Engineer: The target is a DUF1540 domain-containing protein from Eubacteriales: MIKSNLNCIVSSCAYNNDGYCYASHIKINGYDAINSKDTNCETYVKGSFESLSSKSDEVITNSQNISCSAKNCTYNFYGGCNADHVLISTRDSKCDTFRIKN

The starting binder is a nanobody: EVQLLESGGGEVQPGGSLRLSCAASGFTSSDSVSSWYRQAPGKQREWVSTIYSDGYTDYAESVKGRFTISRDNAKNTLYLQMSSLRAEDTAVYYCAKWDIYYGPYATVSLSWGQGTLVTVKP

This is the structural model for those sequences.
Amino acid sequence: MIKSNLNCIVSSCAYNNDGYCYASHIKINGYDAINSKDTNCETYVKGSFESLSSKSDEVITNSQNISCSAKNCTYNFYGGCNADHVLISTRDSKCDTFRIKN
Amino acid sequence: EVQLLESGGGEVQPGGSLRLSCAASGFTSSDSVSSWYRQAPGKQREWVSTIYSDGYTDYAESVKGRFTISRDNAKNTLYLQMSSLRAEDTAVYYCAKWDIYYGPYATVSLSWGQGTLVTVKP
């Protein structure tokens, strides 16, 4: 059962629970990015998910909740993301889905 | 398919130490991220520590300075060295492994161990 097309394995983020994001909106930086390592999730906050759970509306974030400044990414559509699946990973919360335009 | 088996749990006095182990078997990707989680009675499972594929480690603030995550690639085993244990550390500890697969899209697979109980006596 797929709960969202956005996965995040940055377990140290307060919005993360079991590989899903519970922030109402996320912002991906990387205006001049040429690869995934040049991107990062600006919404990242180190902390525990339990400290936020009482205020959560329990809506799991998906790619429609992404604002992305990475203008060089093939999936960037007017500052949003039209990728079929998005993965935010590593200690730097980079977008592994990033693919540079031809 | 990855199978994870924890061991090393038990009872300990406050201020004591334990080392947890998590042995992995089965097929795994070359790019993986391993973590420890814990779940105390009546609480949600919480993240404890992570070791990344490049060896970088990170810890929840509640355990930083007291717990050390490490791995032995030759034994395919993840460790959690716990020291200065407190009553609030009482929980079932789970190891978790994210395997990252790079194809047309990057995807992930999450594997969990069965858990090992750590009890810090009052």

How does it sit?

Analyst: Every structure and binding outcome here is predicted, not measured. Numbering is sequential along each chain, with no antibody scheme, and residues are the binder's unless marked as the target's.

The nanobody rests mostly on loops. In CDR2, D58 forms a salt bridge with target K46, while Y52, D54 and Y56 gather around target R91. In CDR3, W98, I100 and V108 cover target I9, and A106 and V108 meet target L87. From the framework, Y37 hydrogen-bonds to target S11, W47 lies against target S11 and S12, and R45 pairs with target D18.

Engineer: If we introduce D58A, should we expect the binder to improve?

Analyst: No, expect a large decline. Alanine removes the carboxylate that pairs with target K46, and no reliable pose emerges. That suggests the salt bridge is an anchor.

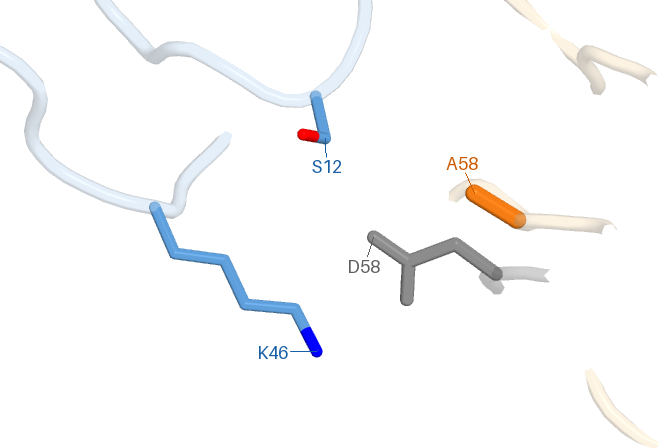
D58A beside target S12 and K46, with the old side chain gray, the new one orange and target residues blue. Each close-up shows one of several predicted models, with close polar atoms joined by dashes; the text goes by what most predictions agree on, which may be fewer bonds.

Engineer: What do Y56N and A106N together do to affinity?

Analyst: Predicted affinity hardly changes, so the baseline stays. N56 still touches target R91, and N106 target L87. Some links go, including D54's salt bridge to target R91, while others appear, including a hydrogen bond from S35 to target S11. The exchanges may cancel.

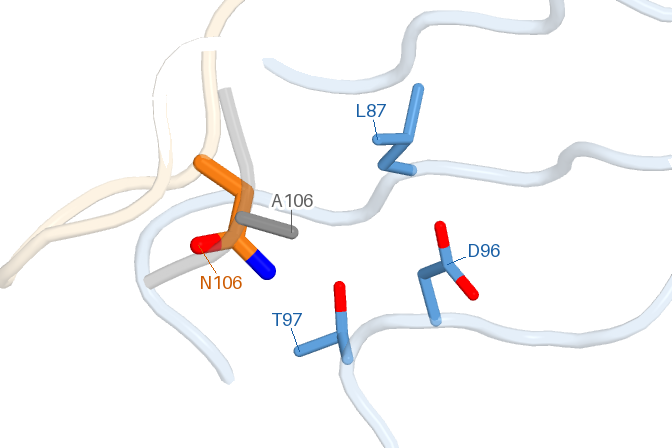
A106N with target L87, D96 and T97.

Engineer: Would Y52H with D58E make the binder better?

Analyst: Probably not; the prediction is worse. Histidine keeps contact with target R91 but loses target T90. Glutamate preserves the charge at 58, yet loses the bridge to target K46 and only grazes the surface, perhaps because it is too long.

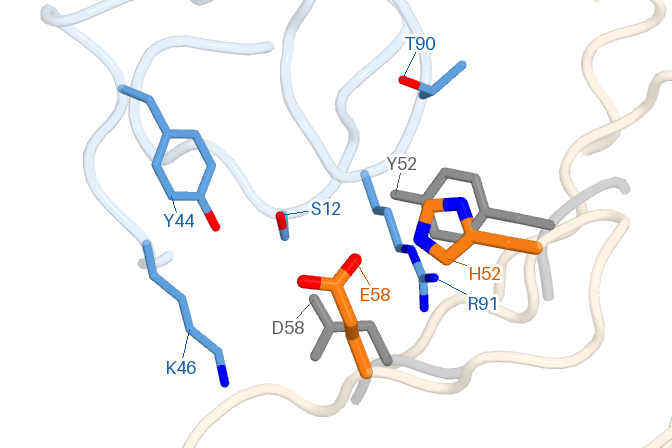
Y52H and D58E with target S12, Y44, K46, T90 and R91.

Engineer: Which direction does binding move with Y52I and D58I?

Analyst: Downward, in the prediction. The nanobody adopts a different pose, with I58 against target H25 and I52 just brushing target K27. Isoleucine cannot pair with target K46, which may help unseat the original arrangement.

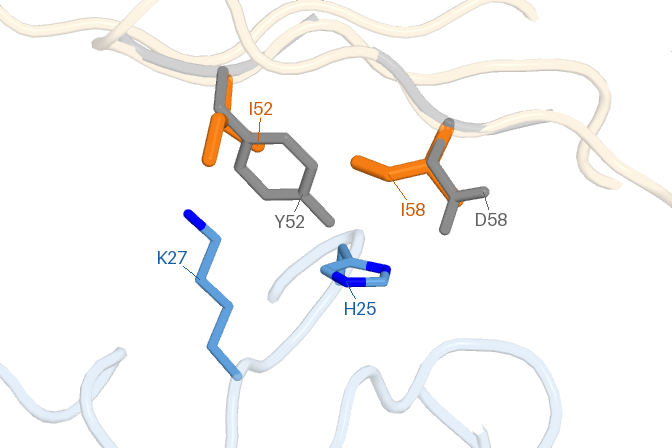
Y52I and D58I with target H25 and K27, the old binder laid onto the new pose.

Engineer: Should we expect an improvement from T50A plus I100W?

Analyst: No, expect a steep decline. In the baseline, T50 only skims target S11, while I100 rests on target I9. The new design has no dependable pose. Tryptophan may be too bulky, but the two swaps cannot be separated.

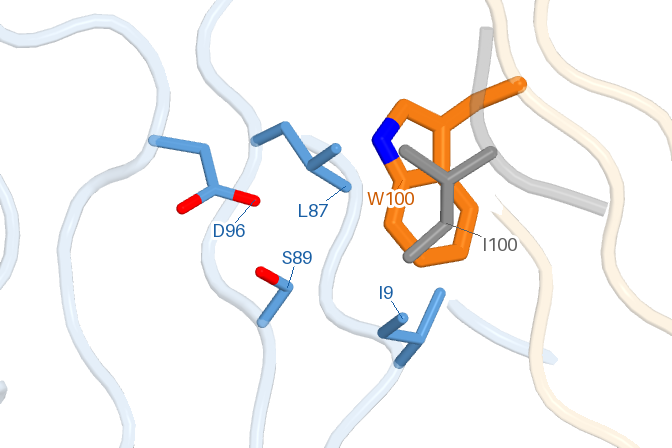
I100W with target I9, L87, S89 and D96.

Engineer: Evaluate the effect of A106P on affinity.

Analyst: Predicted affinity increases, and this becomes the baseline. Proline keeps alanine's contact with target L87 and adds target D96 and T97, while Q44 reaches target E50. The ring plausibly covers more surface and stiffens CDR3 in a useful shape.

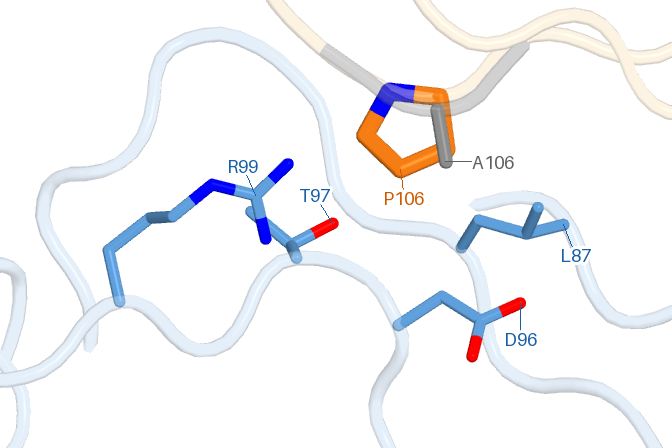
A106P with target L87, D96, T97 and R99.

Engineer: Would I100L improve on that?

Analyst: Probably not; predicted binding looks unchanged, so I100 stays. Leucine has the same size and hydrophobic character, and also rests on target I9. The contacts of Q44 with target E50 and P106 with target L87 drop out at no evident cost.

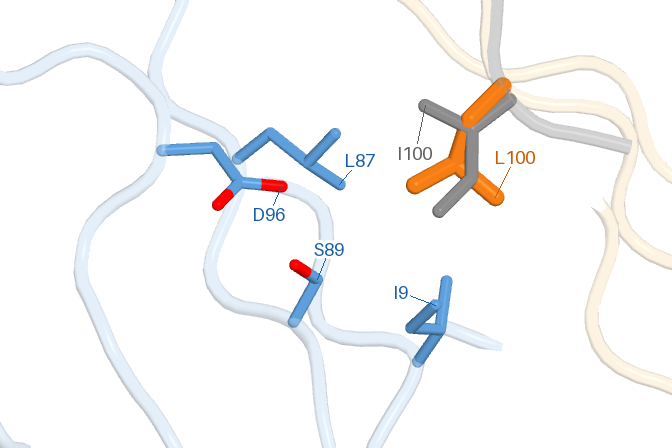
I100L with target I9, L87, S89 and D96.

Engineer: Which way does binding go with D58W?

Analyst: Sharply downward, by the prediction. A large neutral ring replaces the partner of target K46, and the binder can no longer be placed with confidence. Bulk seems no substitute for that salt bridge.

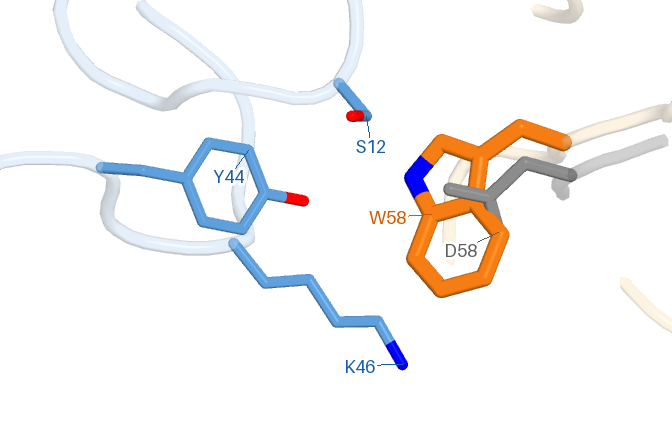
D58W with target S12, Y44 and K46.

Engineer: If we introduce Y52H alone, should the binder improve?

Analyst: No, expect no meaningful change, and the baseline holds. Histidine lies against target T90 and R91 as tyrosine does. This points to D58E as the likelier problem in the earlier pair, although that design lacks P106.

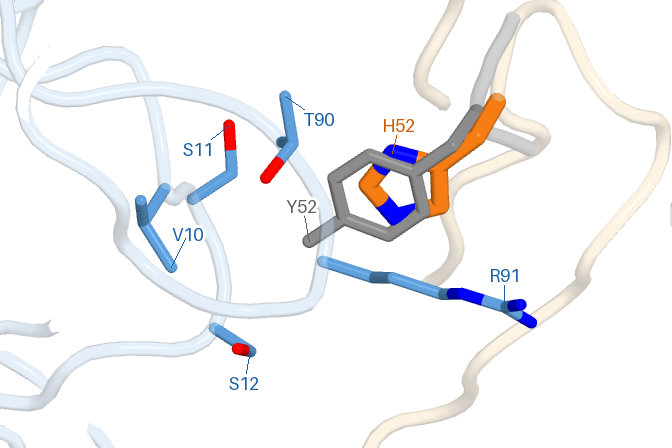
Y52H with target V10, S11, S12, T90 and R91.

Engineer: How do Y52E and P104R affect affinity?

Analyst: Computed affinity increases, and both join the baseline. E52 keeps the contacts with target T90 and R91, adding a salt bridge to that arginine and a hydrogen bond to its backbone. R104 makes a backbone hydrogen bond with target R99, where P104 has no consistent contact in the outgoing baseline. The new charge pair is an appealing explanation, but neither swap is isolated.

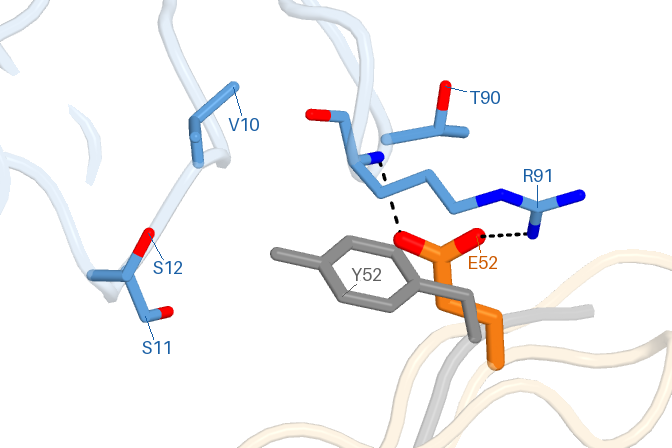
Y52E with target V10, S11, S12, T90 and R91.

Engineer: Would Y105V with V108G make it better?

Analyst: Probably not; it is predicted to be worse. Valine loses tyrosine's packing and hydrogen bond with target H85. Glycine gives up V108's contacts with target N7 and I9 and scarcely reaches target L87, probably leaving that hydrophobic patch less covered.

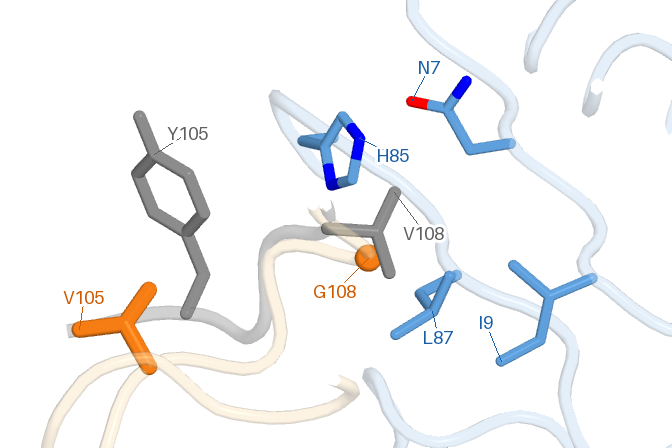
V108G and Y105V with target N7, I9, H85 and L87.

Engineer: Where does binding move with G103D?

Analyst: Nowhere; the prediction stays flat, and G103 remains. Neither residue holds a lasting contact with the target, so the added charge probably has little to act on.

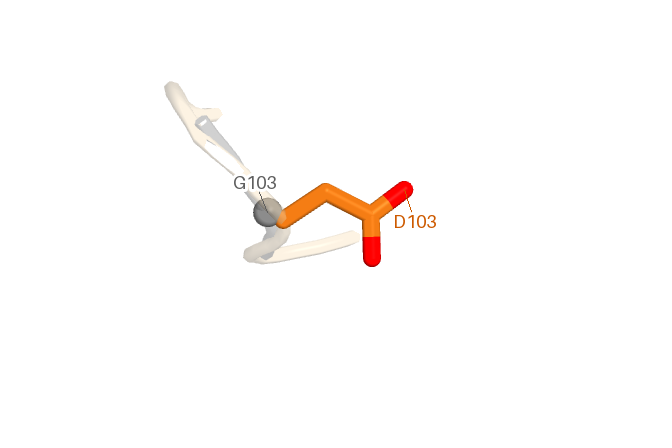
G103D, with no target residue near enough to draw.

Engineer: If we introduce Y105D and L110A, should we expect an improvement?

Analyst: Yes, improvement is expected, and both carry forward. D105 gives up target H85 and only brushes target R99, while A110 loses leucine's faint touch on target D18. Elsewhere, Y102 gains a hydrogen bond to target K94 and Q44 meets target F49, although P106 leaves target L87 and R104 nears the like charge of target R99. The loop may settle better, but the swapped residues' own contacts don't explain the gain.

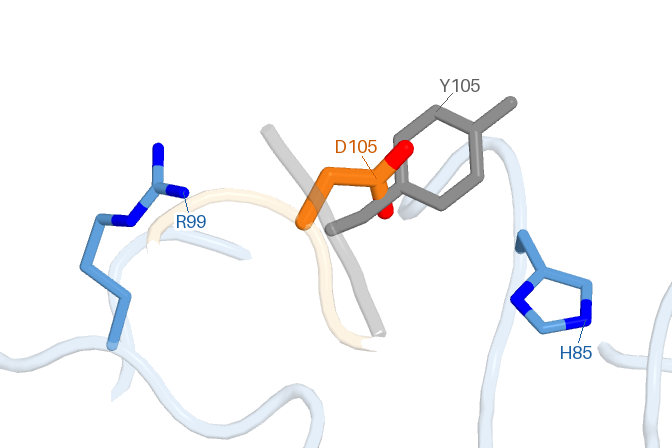
Y105D with target H85 and R99.

Engineer: Evaluate I100F for its effect on affinity.

Analyst: Predicted affinity falls greatly. Isoleucine fits against target I9, whereas phenylalanine yields no trustworthy pose. As with the tryptophan design, the site may lack room for an aromatic ring.

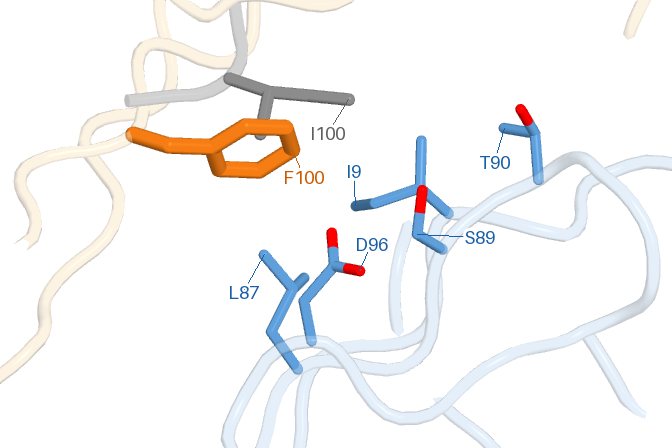
I100F with target I9, L87, S89, T90 and D96.

Engineer: Would I100V make the binder better?

Analyst: Probably not; modelled binding is worse. Valine touches target L87 instead of target I9, and Y102 loses its bond to target K94, though W112 gains contact with target D18. Valine seems too short to do the job of isoleucine or leucine.

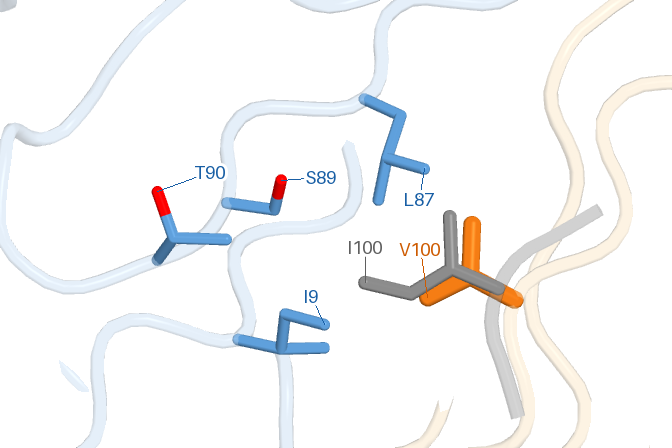
I100V with target I9, L87, S89 and T90.

Engineer: Which direction do E52S and R104Y take binding?

Analyst: Far downward, as modelled. Serine loses glutamate's whole hold on target T90 and R91. Y104 keeps the backbone bond with target R99, shedding both the charge repulsion and the packing, and Y102 comes away from target K94 and D96. The lost salt bridge plausibly matters, but either swap could contribute.

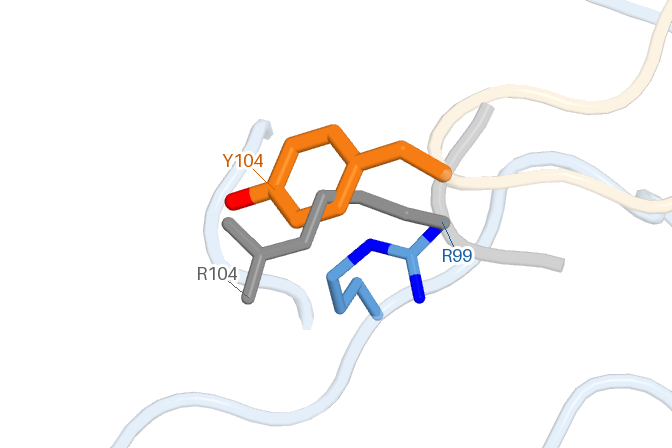
R104Y with target R99.

Engineer: Should we expect S35N to improve the binder?

Analyst: No, expect a large decline. Serine hardly reaches target S11, while asparagine hydrogen-bonds to it. W98 also gains a bond to target S11, and D105 to target Y75, but Y102 loses its bond to target K94. These contacts don't readily explain so large a drop.

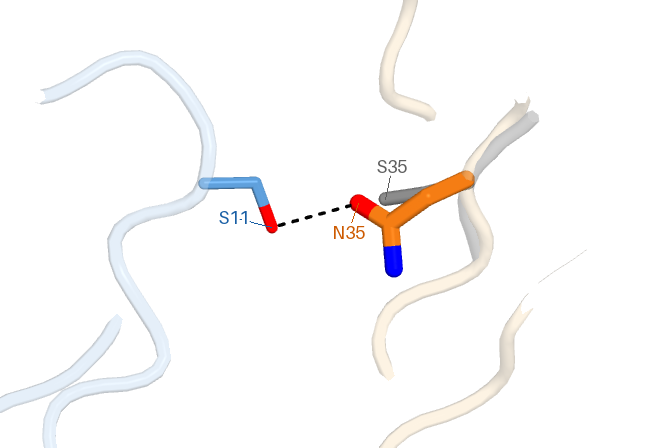
S35N with target S11.

Engineer: What is the effect of Y56Q with Y102F on affinity?

Analyst: Predicted affinity decreases sharply, and no convincing pose remains. Glutamine removes the ring lying against target R91. Y102 rests on target D96 and bonds to target K94, presumably through the hydroxyl that phenylalanine lacks. The earlier tolerance of Y56N hints at Y102F as the cause, without isolating it.

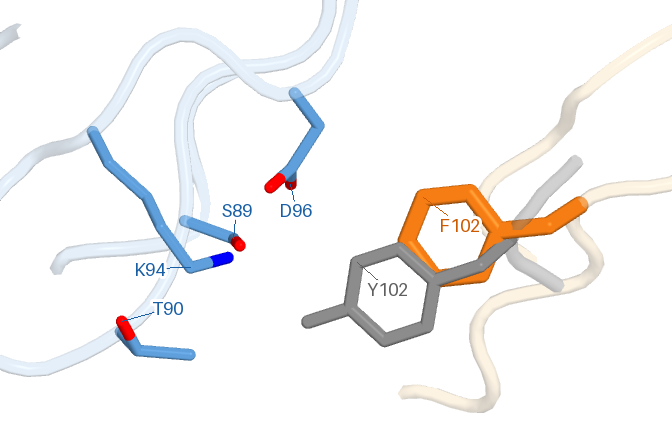
Y102F with target S89, T90, K94 and D96, the variant laid onto the earlier design's pose.

Engineer: Which design is best overall?

Analyst: The one carrying Y52E, P104R, Y105D, A106P and L110A, which has a confidently modelled interface and is predicted to be far better than the start: EVQLLESGGGEVQPGGSLRLSCAASGFTSSDSVSSWYRQAPGKQREWVSTIESDGYTDYAESVKGRFTISRDNAKNTLYLQMSSLRAEDTAVYYCAKWDIYYGRDPTVSASWGQGTLVTVKP

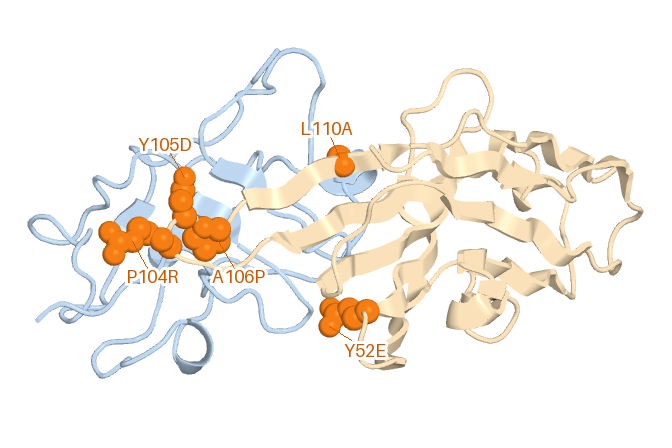
The final complex, with the target pale blue, the binder pale orange and side chains that differ from the start as orange spheres.

Engineer: So what does this target want from a binder?

Analyst: The predictions favor acidic CDR2 residues facing its basic loops: aspartate specifically at 58 for target K46, and E52 and D54 for target R91. They favor hydrophobic cover over target I9 and L87 from W98, V108 and isoleucine or leucine at 100. Proline suits 106, against target D96 and T97, and Y102's bond to target K94 appears worth keeping. Framework Y37, R45 and W47 hold target S11, S12 and D18. E52 with R104, and D105 with A110, are supported only as pairs.

The predictions argue against replacing D58, putting valine or an aromatic ring at 100, or asparagine at 35, even though it adds hydrogen bonds. Less certainly, since the evidence comes from paired swaps, they also discourage serine at 52, phenylalanine at 102 and glycine at 108.